Scientist: The target is ferrous iron transport protein A from Curtobacterium.

Target sequence: MNEIVTHTGALVGLRTGTTTTEGPTGTRVGVLLELCSEDSAGVRRPWELLVTPAQAAALVEAERTEPGVLVRFAGERLGERGGVPLVRVGRIAVLVPEPTC

Starting nanobody, numbered sequentially: DVQLQASGGGSVQAGGSLRLSCVASQNVSSFPKVGWYRQVPGSQRERVALIFRDKLYYAGSVEGRFTISRDNAKNSIYLQMNNLKPEDSAVYYCRAVRWRQYWGQGTQVTVSS

Computed backbone of the complex, before any changes:
Amino acid sequence: MNEIVTHTGALVGLRTGTTTTEGPTGTRVGVLLELCSEDSAGVRRPWELLVTPAQAAALVEAERTEPGVLVRFAGERLGERGGVPLVRVGRIAVLVPEPTC
Amino acid sequence: DVQLQASGGGSVQAGGSLRLSCVASQNVSSFPKVGWYRQVPGSQRERVALIFRDKLYYAGSVEGRFTISRDNAKNSIYLQMNNLKPEDSAVYYCRAVRWRQYWGQGTQVTVSS
């Protein structure tokens, strides 16, 4: 059983199209994502995420709309590629800038 | 945890100036994004000005009149508001973003015609 990981942070770097994989649940694309996240004490930390094409497009659009959006992802850690953790994403979301109760 | 303390609001005549301050309990240089937002009753909170990784971003309605700045030595974020208009009246909130977002309490700005 692979480790399930969840991370949240400000998106400080984004590169799409790092890889493409095909599986029984469809196509996934690789996204290199740098977050300023809690687990690194606010230090920028890279992640390679395998996401759906729709999820990749949503990240690109969110970054274009406002820089430094908060992103939260959860998924299965598959290992590393070139020293960067590789995660097969189950859920990813852009968090809104509104205060909530 | 991070605390943000906003101040500097008040009442001013149109054409006047105010300077908002926001003091953080932690080093502001550790936040990739800091900014000011404003809200009038019954509306969504709108972005006024941001600093993201050394780039400045302004709402079109305030560009040329407002200036956002950061003073790392004082752990502070400022909004200099010049040539104020009645439509600038709102509660102003500072915001800092790292792995979560942090908000200051609002400071009221009221501009009379």
């Amino acid at each position: 059983m692979n480790e399930i990981v969840t991370h949240t942070g400000a998106l400080v770097g984004l590169r799409t199209g790092t890889t493409t994989t095909e599986g029984p649940t469809g196509t996934r694309v690789g996204v290199l994502l740098e977050l300023c996240s809690e687990d690194s004490a606010g230090v920028r930390r890279p992640w390679e995420l395998l996401v759906t094409p729709a999820q990749a497009a949503a990240l690109v659009e969110a970054e274009r709309t406002e820089p430094g959006v908060l992103v939260r992802f959860a998924g299965e850690r598959l290992g590393e590629r070139g020293g960067v953790p590789l995660v097969r994403v189950g859920r990813i979301a852009v968090l809104v800038p509104e205060p909530t109760c | 945890d991070v605390q943000l303390q906003a101040s500097g609001g008040g009442s001013v005549q149109a054409g006047g100036s105010l300077r908002l301050s926001c003091v953080a309990s932690q080093n502001v240089s550790s936040f990739p994004k800091v900014g000011w937002y404003r809200q009038v009753p019954g509306s969504q909170r709108e972005r006024v000005a941001l600093i993201f990784r050394d780039k400045l971003y302004y709402a079109g309605s305030v560009e040329g009149r407002f200036t956002i700045s950061r003073d790392n030595a004082k752990n502070s974020i400022y909004l200099q508001m010049n040539n104020l208009k009645p439509e600038d009246s709102a509660v102003y909130y500072c915001r800092a973003v790292r792995w979560r977002q942090y908000w200051g309490q609002g400071t009221q700005v009221t501009v009379s015609s």

Colleague: Every structure here, and every gain, loss or tie, is a computational estimate rather than a measurement.

Scientist: What does F52Y+R98G do to the nanobody? F52 in CDR2 rests against the target's V12, P67 and G68, while R98 in CDR3 makes a backbone-to-backbone hydrogen bond with target A10.

Colleague: It underperforms badly in silico and cannot be placed reliably on the target. Tyrosine's hydroxyl may not suit that nonpolar patch, or glycine may loosen CDR3.

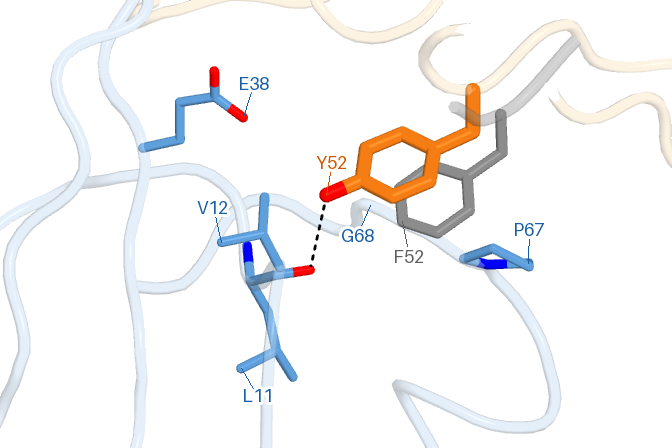
F52Y near target V12, P67 and G68, with the old side chain gray, the new one orange and target residues blue. Only one of the repeated predictions is pictured each time, with dashes for its possible hydrogen bonds; the discussion ignores those that don't recur across predictions.

Scientist: And K33E+R53G? K33 in CDR1 forms a salt bridge with target E66 and hydrogen-bonds to the backbone of P67 and G68. R53 in CDR2 bonds to target V12's backbone, close to the similarly charged R44.

Colleague: This design underperforms by a wide margin, with no trustworthy binding mode predicted. Glutamate would face E66 with the same charge, a plausible cause, though glycine also removes the side chain that meets V12.

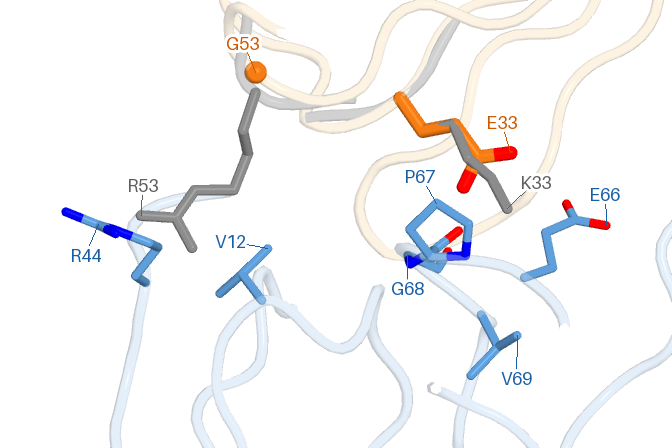
K33E+R53G overlaid on the parent pose, near target V12, R44 and E66.

Scientist: How about F52M+R98S, at the positions facing target V12 and A10?

Colleague: It heavily underperforms the parent sequence, and its placement is uncertain. Methionine stays greasy but lacks the flat ring, which may matter against P67 and G68. The serine could equally be responsible.

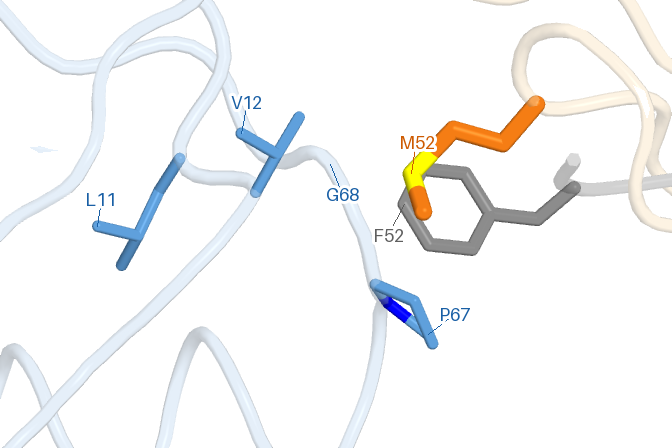
F52M near target V12, P67 and G68.

Scientist: Take Y57N+Q101E. Y57 in CDR2 leans on target P67. Q101 in CDR3 touches target L70 and P97 and hydrogen-bonds to the backbone of V96 and E98.

Colleague: That outperforms in silico and becomes the parent sequence. N57 only grazes P67, and E101 keeps L70 but loses the backbone bonds. The contacts don't explain the gain, though they suggest the lost interactions are dispensable.

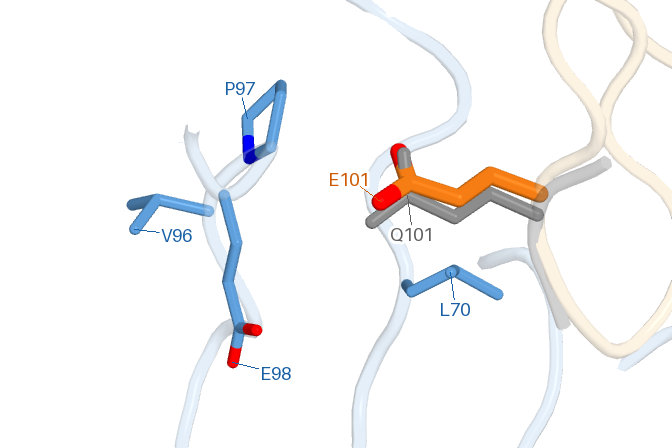
Q101E near target L70, V96, P97 and E98.

Scientist: From there, what about K33F+W99H? K33 pairs with target E66, and W99 in CDR3 lies against target S37, E38 and G42.

Colleague: The design underperforms sharply, without a dependable model of the complex. Phenylalanine can supply neither lysine's charge nor its side-chain hydrogen bonds, which could account for that, although position 99 changes too.

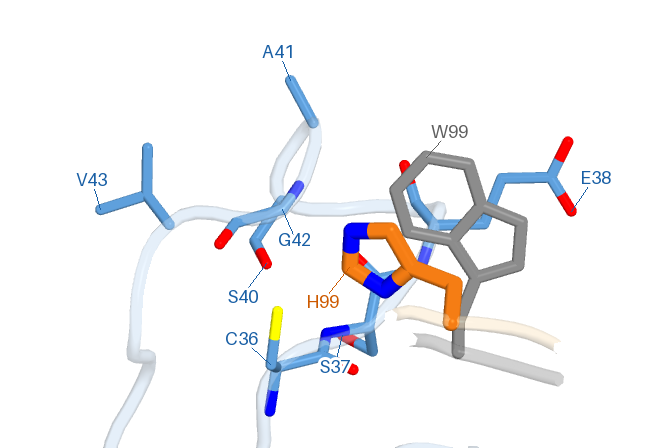
W99H overlaid on the parent pose, near target S37, E38 and G42.

Scientist: Suppose it's K33S+R53Q, replacing the partners of target E66 and the V12 backbone with neutral polar residues.

Colleague: It underperforms by far, and where it would sit is unclear. Serine is probably too short to span E66 and the neighboring backbone. Glutamine's effect can't be read separately here.

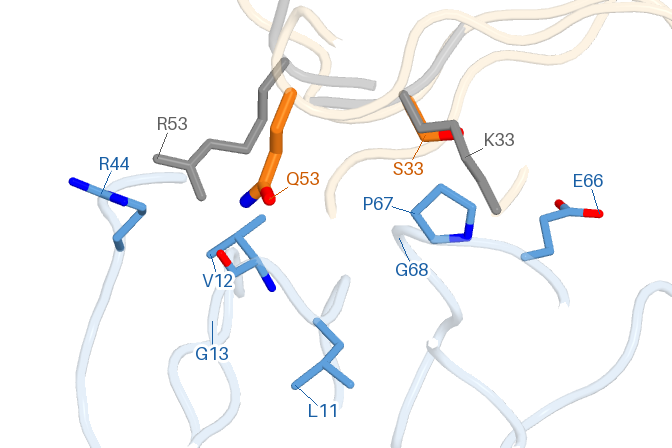
K33S+R53Q overlaid on the parent pose, near target V12, R44 and E66.

Scientist: And K33I+W99I, putting isoleucine where lysine meets target E66 and tryptophan meets S37, E38 and G42?

Colleague: In silico it underperforms severely, and no convincing complex emerges. Both sites offer polar groups that isoleucine cannot hydrogen-bond with, so either mutation may contribute.

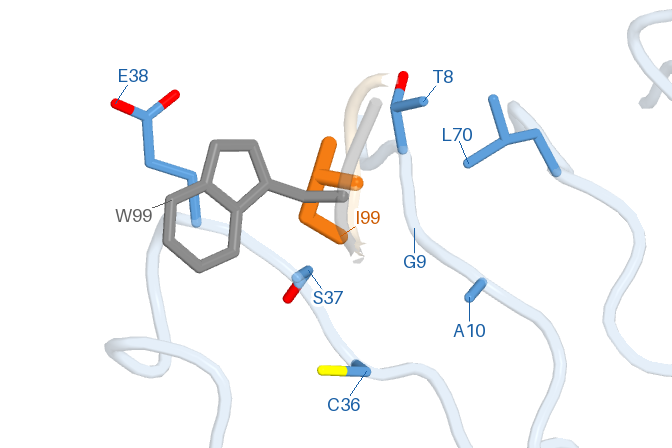
W99I overlaid on the parent pose, near target C36, S37 and E38.

Scientist: What happens with R53Q+W99H? R53 bonds to target V12 beside the positive R44, and W99 covers target S37, E38 and G42.

Colleague: This one outperforms by a large margin and is the new parent sequence. Q53 keeps the V12 backbone bond, nestles against V12 and hydrogen-bonds to R44, while H99 touches E38. Turning charge repulsion into a hydrogen bond is a likely benefit, but neither mutation is isolated. Each appeared earlier alongside a K33 mutation, which points to the missing lysine in those losses.

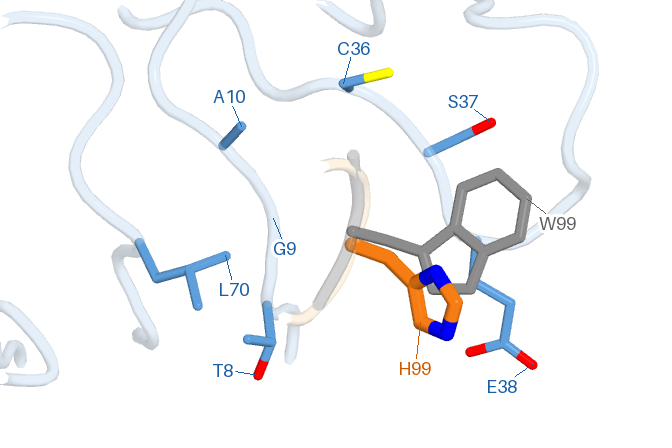
W99H near target C36, S37 and E38.

Scientist: Building on that, how does V97L+R98M fare? V97 in CDR3 touches target L70, and R98 now rests on target C36 as well as bonding to A10.

Colleague: It greatly underperforms. L97 reaches both A10 and L70, and M98 keeps the backbone bond but trades C36 for S37 and E38. The binder's E101 loses L70, so the larger leucine may be crowding it out.

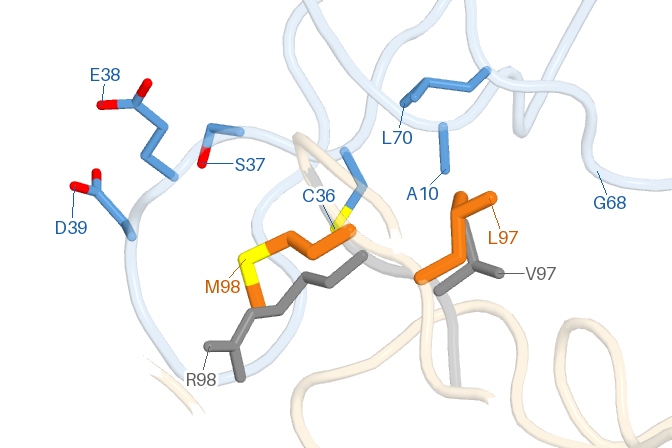
V97L+R98M near target A10, C36, S37, E38 and L70.

Scientist: Consider K33Q+L50I. K33 engages target E66, P67 and G68, and L50 in CDR2 also sits against E66.

Colleague: The pair underperforms steeply in silico. Q33 retains only the P67 backbone bond, and I50 shifts to P67. The binder's Y37 loses its hydrogen bond to E66, as does Q53 to R44. Disturbing the residues around E66 seems to unsettle the wider interface.

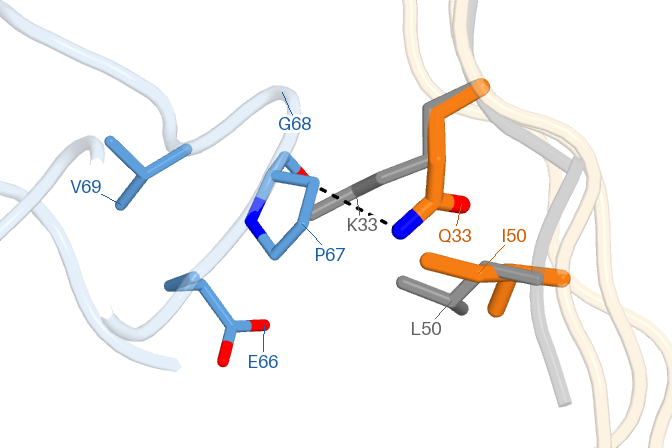
K33Q+L50I near target E66, P67 and G68.

Scientist: What of F52Q+H99R? F52 covers target V12, P67 and G68, and H99 touches target E38.

Colleague: It underperforms drastically, with no reliable docking position. Arginine could in principle pair with E38, but any such benefit may be outweighed by putting polar glutamine on the nonpolar patch.

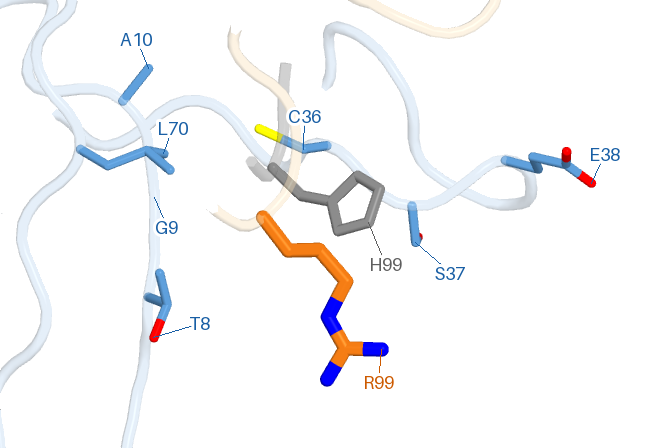
H99R near target C36, S37 and E38.

Scientist: And K33Q+R98G, changing the residue paired with target E66 and the one against A10 and C36?

Colleague: Here the design underperforms by a long way, and its orientation is unresolved. Glutamine cannot make the salt bridge, and glycine has no side chain for C36, so both are suspects.

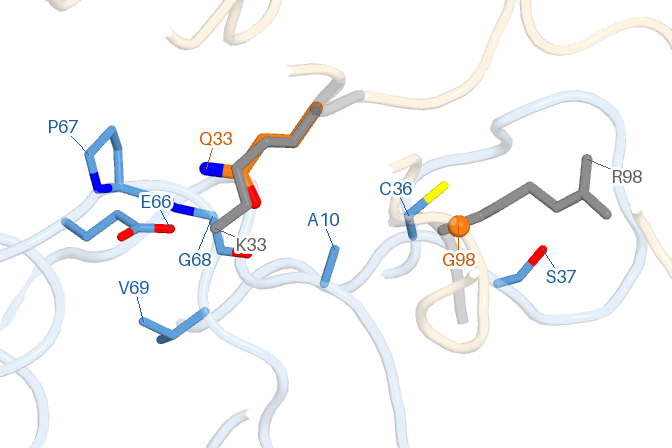
K33Q+R98G overlaid on the parent pose, near target A10, C36 and E66.

Scientist: How does S30N+Q53V do? S30 in CDR1 just brushes target C36, S40, A41 and G42, while Q53 hydrogen-bonds to target V12 and R44.

Colleague: It underperforms, though less dramatically. N30 bonds to A41's backbone and touches G42, and the binder's L50 and H99 gain contact with target P67 and S37, respectively. But V53 hardly reaches V12, and the additions apparently don't replace glutamine's hydrogen bonds.

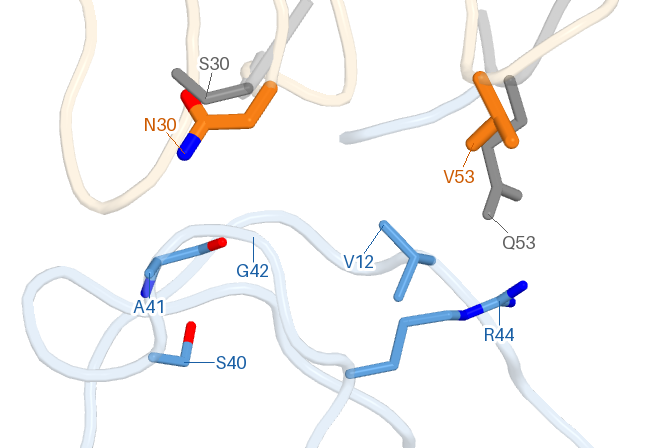
S30N+Q53V near target V12, A41, G42 and R44.

Scientist: What about S30D+F52M, altering the light touch on target S40 to G42 and the ring over V12, P67 and G68?

Colleague: It strongly underperforms in silico, leaving the binding mode in doubt. Losing the ring again accompanies a large drop, although the added negative charge could play a part.

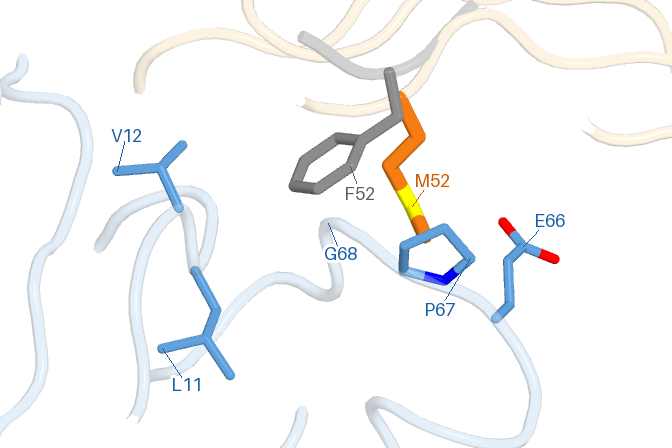
F52M overlaid on the parent pose, near target V12, P67 and G68.

Scientist: K33R+R98K keeps both positive charges, one at target E66 and the other by A10 and C36. What happens?

Colleague: The design underperforms massively and has no credible placement. Charge alone appears insufficient. Arginine's broad tip may not fit where lysine meets E66 and the adjacent backbone, or K98 may support CDR3 differently.

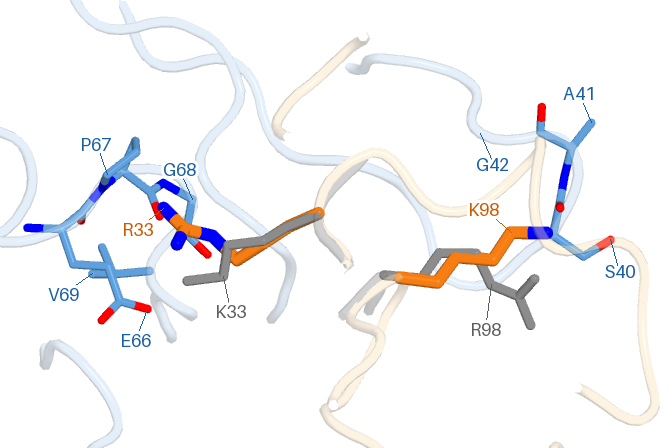
K33R+R98K overlaid on the parent pose, near target A41, G42, E66 and G68.

Scientist: And R95K+V97L? R95 in CDR3 forms a salt bridge with target E66, and V97 touches target L70.

Colleague: That substantially underperforms the parent sequence. K95 scarcely reaches E66 or P97, probably being too short for the bridge. L97 again touches A10 and L70 while the binder's E101 loses L70, supporting the idea of crowding.

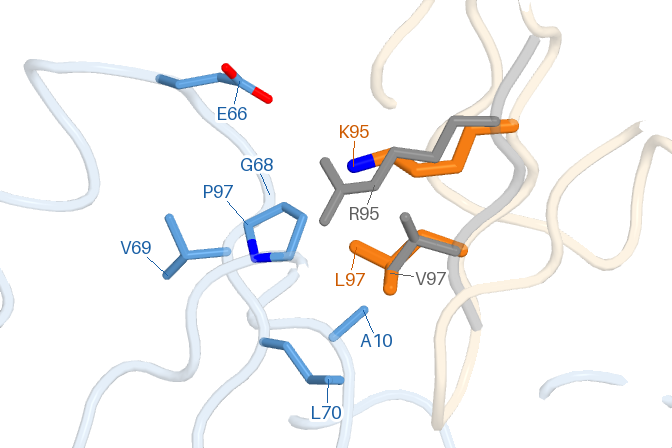
R95K+V97L near target A10, E66, L70 and P97.

Scientist: What comes of F52Q+R95A, replacing the ring on target V12, P67 and G68 and the arginine paired with E66?

Colleague: In silico it underperforms enormously, and the complex can't be modelled with confidence. Giving up nonpolar contact and a salt bridge together is the likely reason, with their shares unknown.

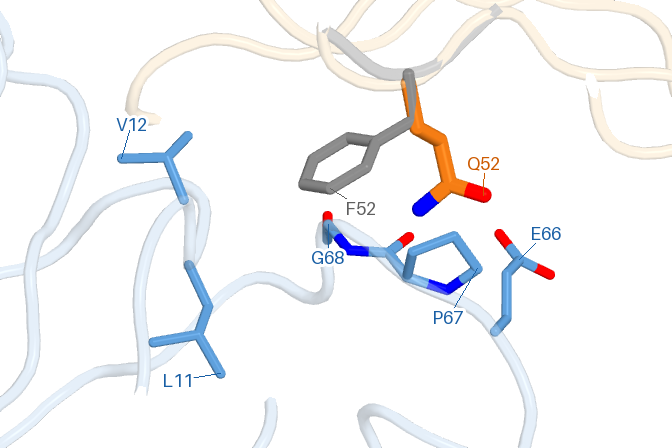
F52Q overlaid on the parent pose, near target V12, P67 and G68.

Scientist: How about S30L+P32A in CDR1? S30 skims the target around A41, and P32 sits against target V12 and C36.

Colleague: It underperforms by a large amount. L30 contacts A41, but A32 keeps only C36, and the binder's Q53 loses its hydrogen bonds to V12 and R44. Proline may hold the loop in a shape that also positions CDR2, or leucine's bulk may shift it.

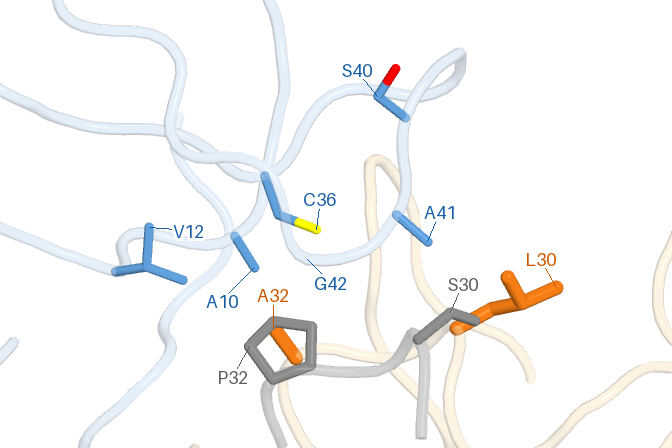
S30L+P32A near target V12, C36 and A41.

Scientist: Which design is best overall?

Colleague: The one carrying R53Q+Y57N+W99H+Q101E. It far outperforms the starting nanobody in silico, and its interface is predicted with confidence.

Final sequence: DVQLQASGGGSVQAGGSLRLSCVASQNVSSFPKVGWYRQVPGSQRERVALIFQDKLNYAGSVEGRFTISRDNAKNSIYLQMNNLKPEDSAVYYCRAVRHREYWGQGTQVTVSS

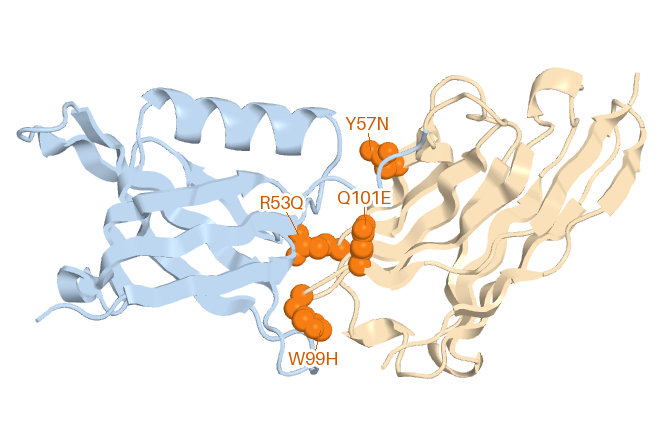
The whole final complex, with the target pale blue, the binder pale orange and side chains that differ from the start as orange spheres.

Scientist: So what does this target want from a binder?

Colleague: The predictions favor surrounding target E66 with the binder's K33, R95, Y37, R47 and L50, with lysine also bonding to the backbone of P67 and G68. They favor F52's ring over target V12, P67 and G68, and P32 against V12 and C36. At binder position 53, they favor a neutral hydrogen-bonding side chain that links target V12 and R44. In CDR3, they favor compact V97 and E101 against target L70, R98 along A10 and C36, and H99 by E38.

They disfavor replacing K33, F52, R95 or R98, even with similar residues, enlarging V97, or trading Q53's hydrogen bonds for extra contact at position 30. Since the mutations all come in pairs, each single-position preference remains an inference.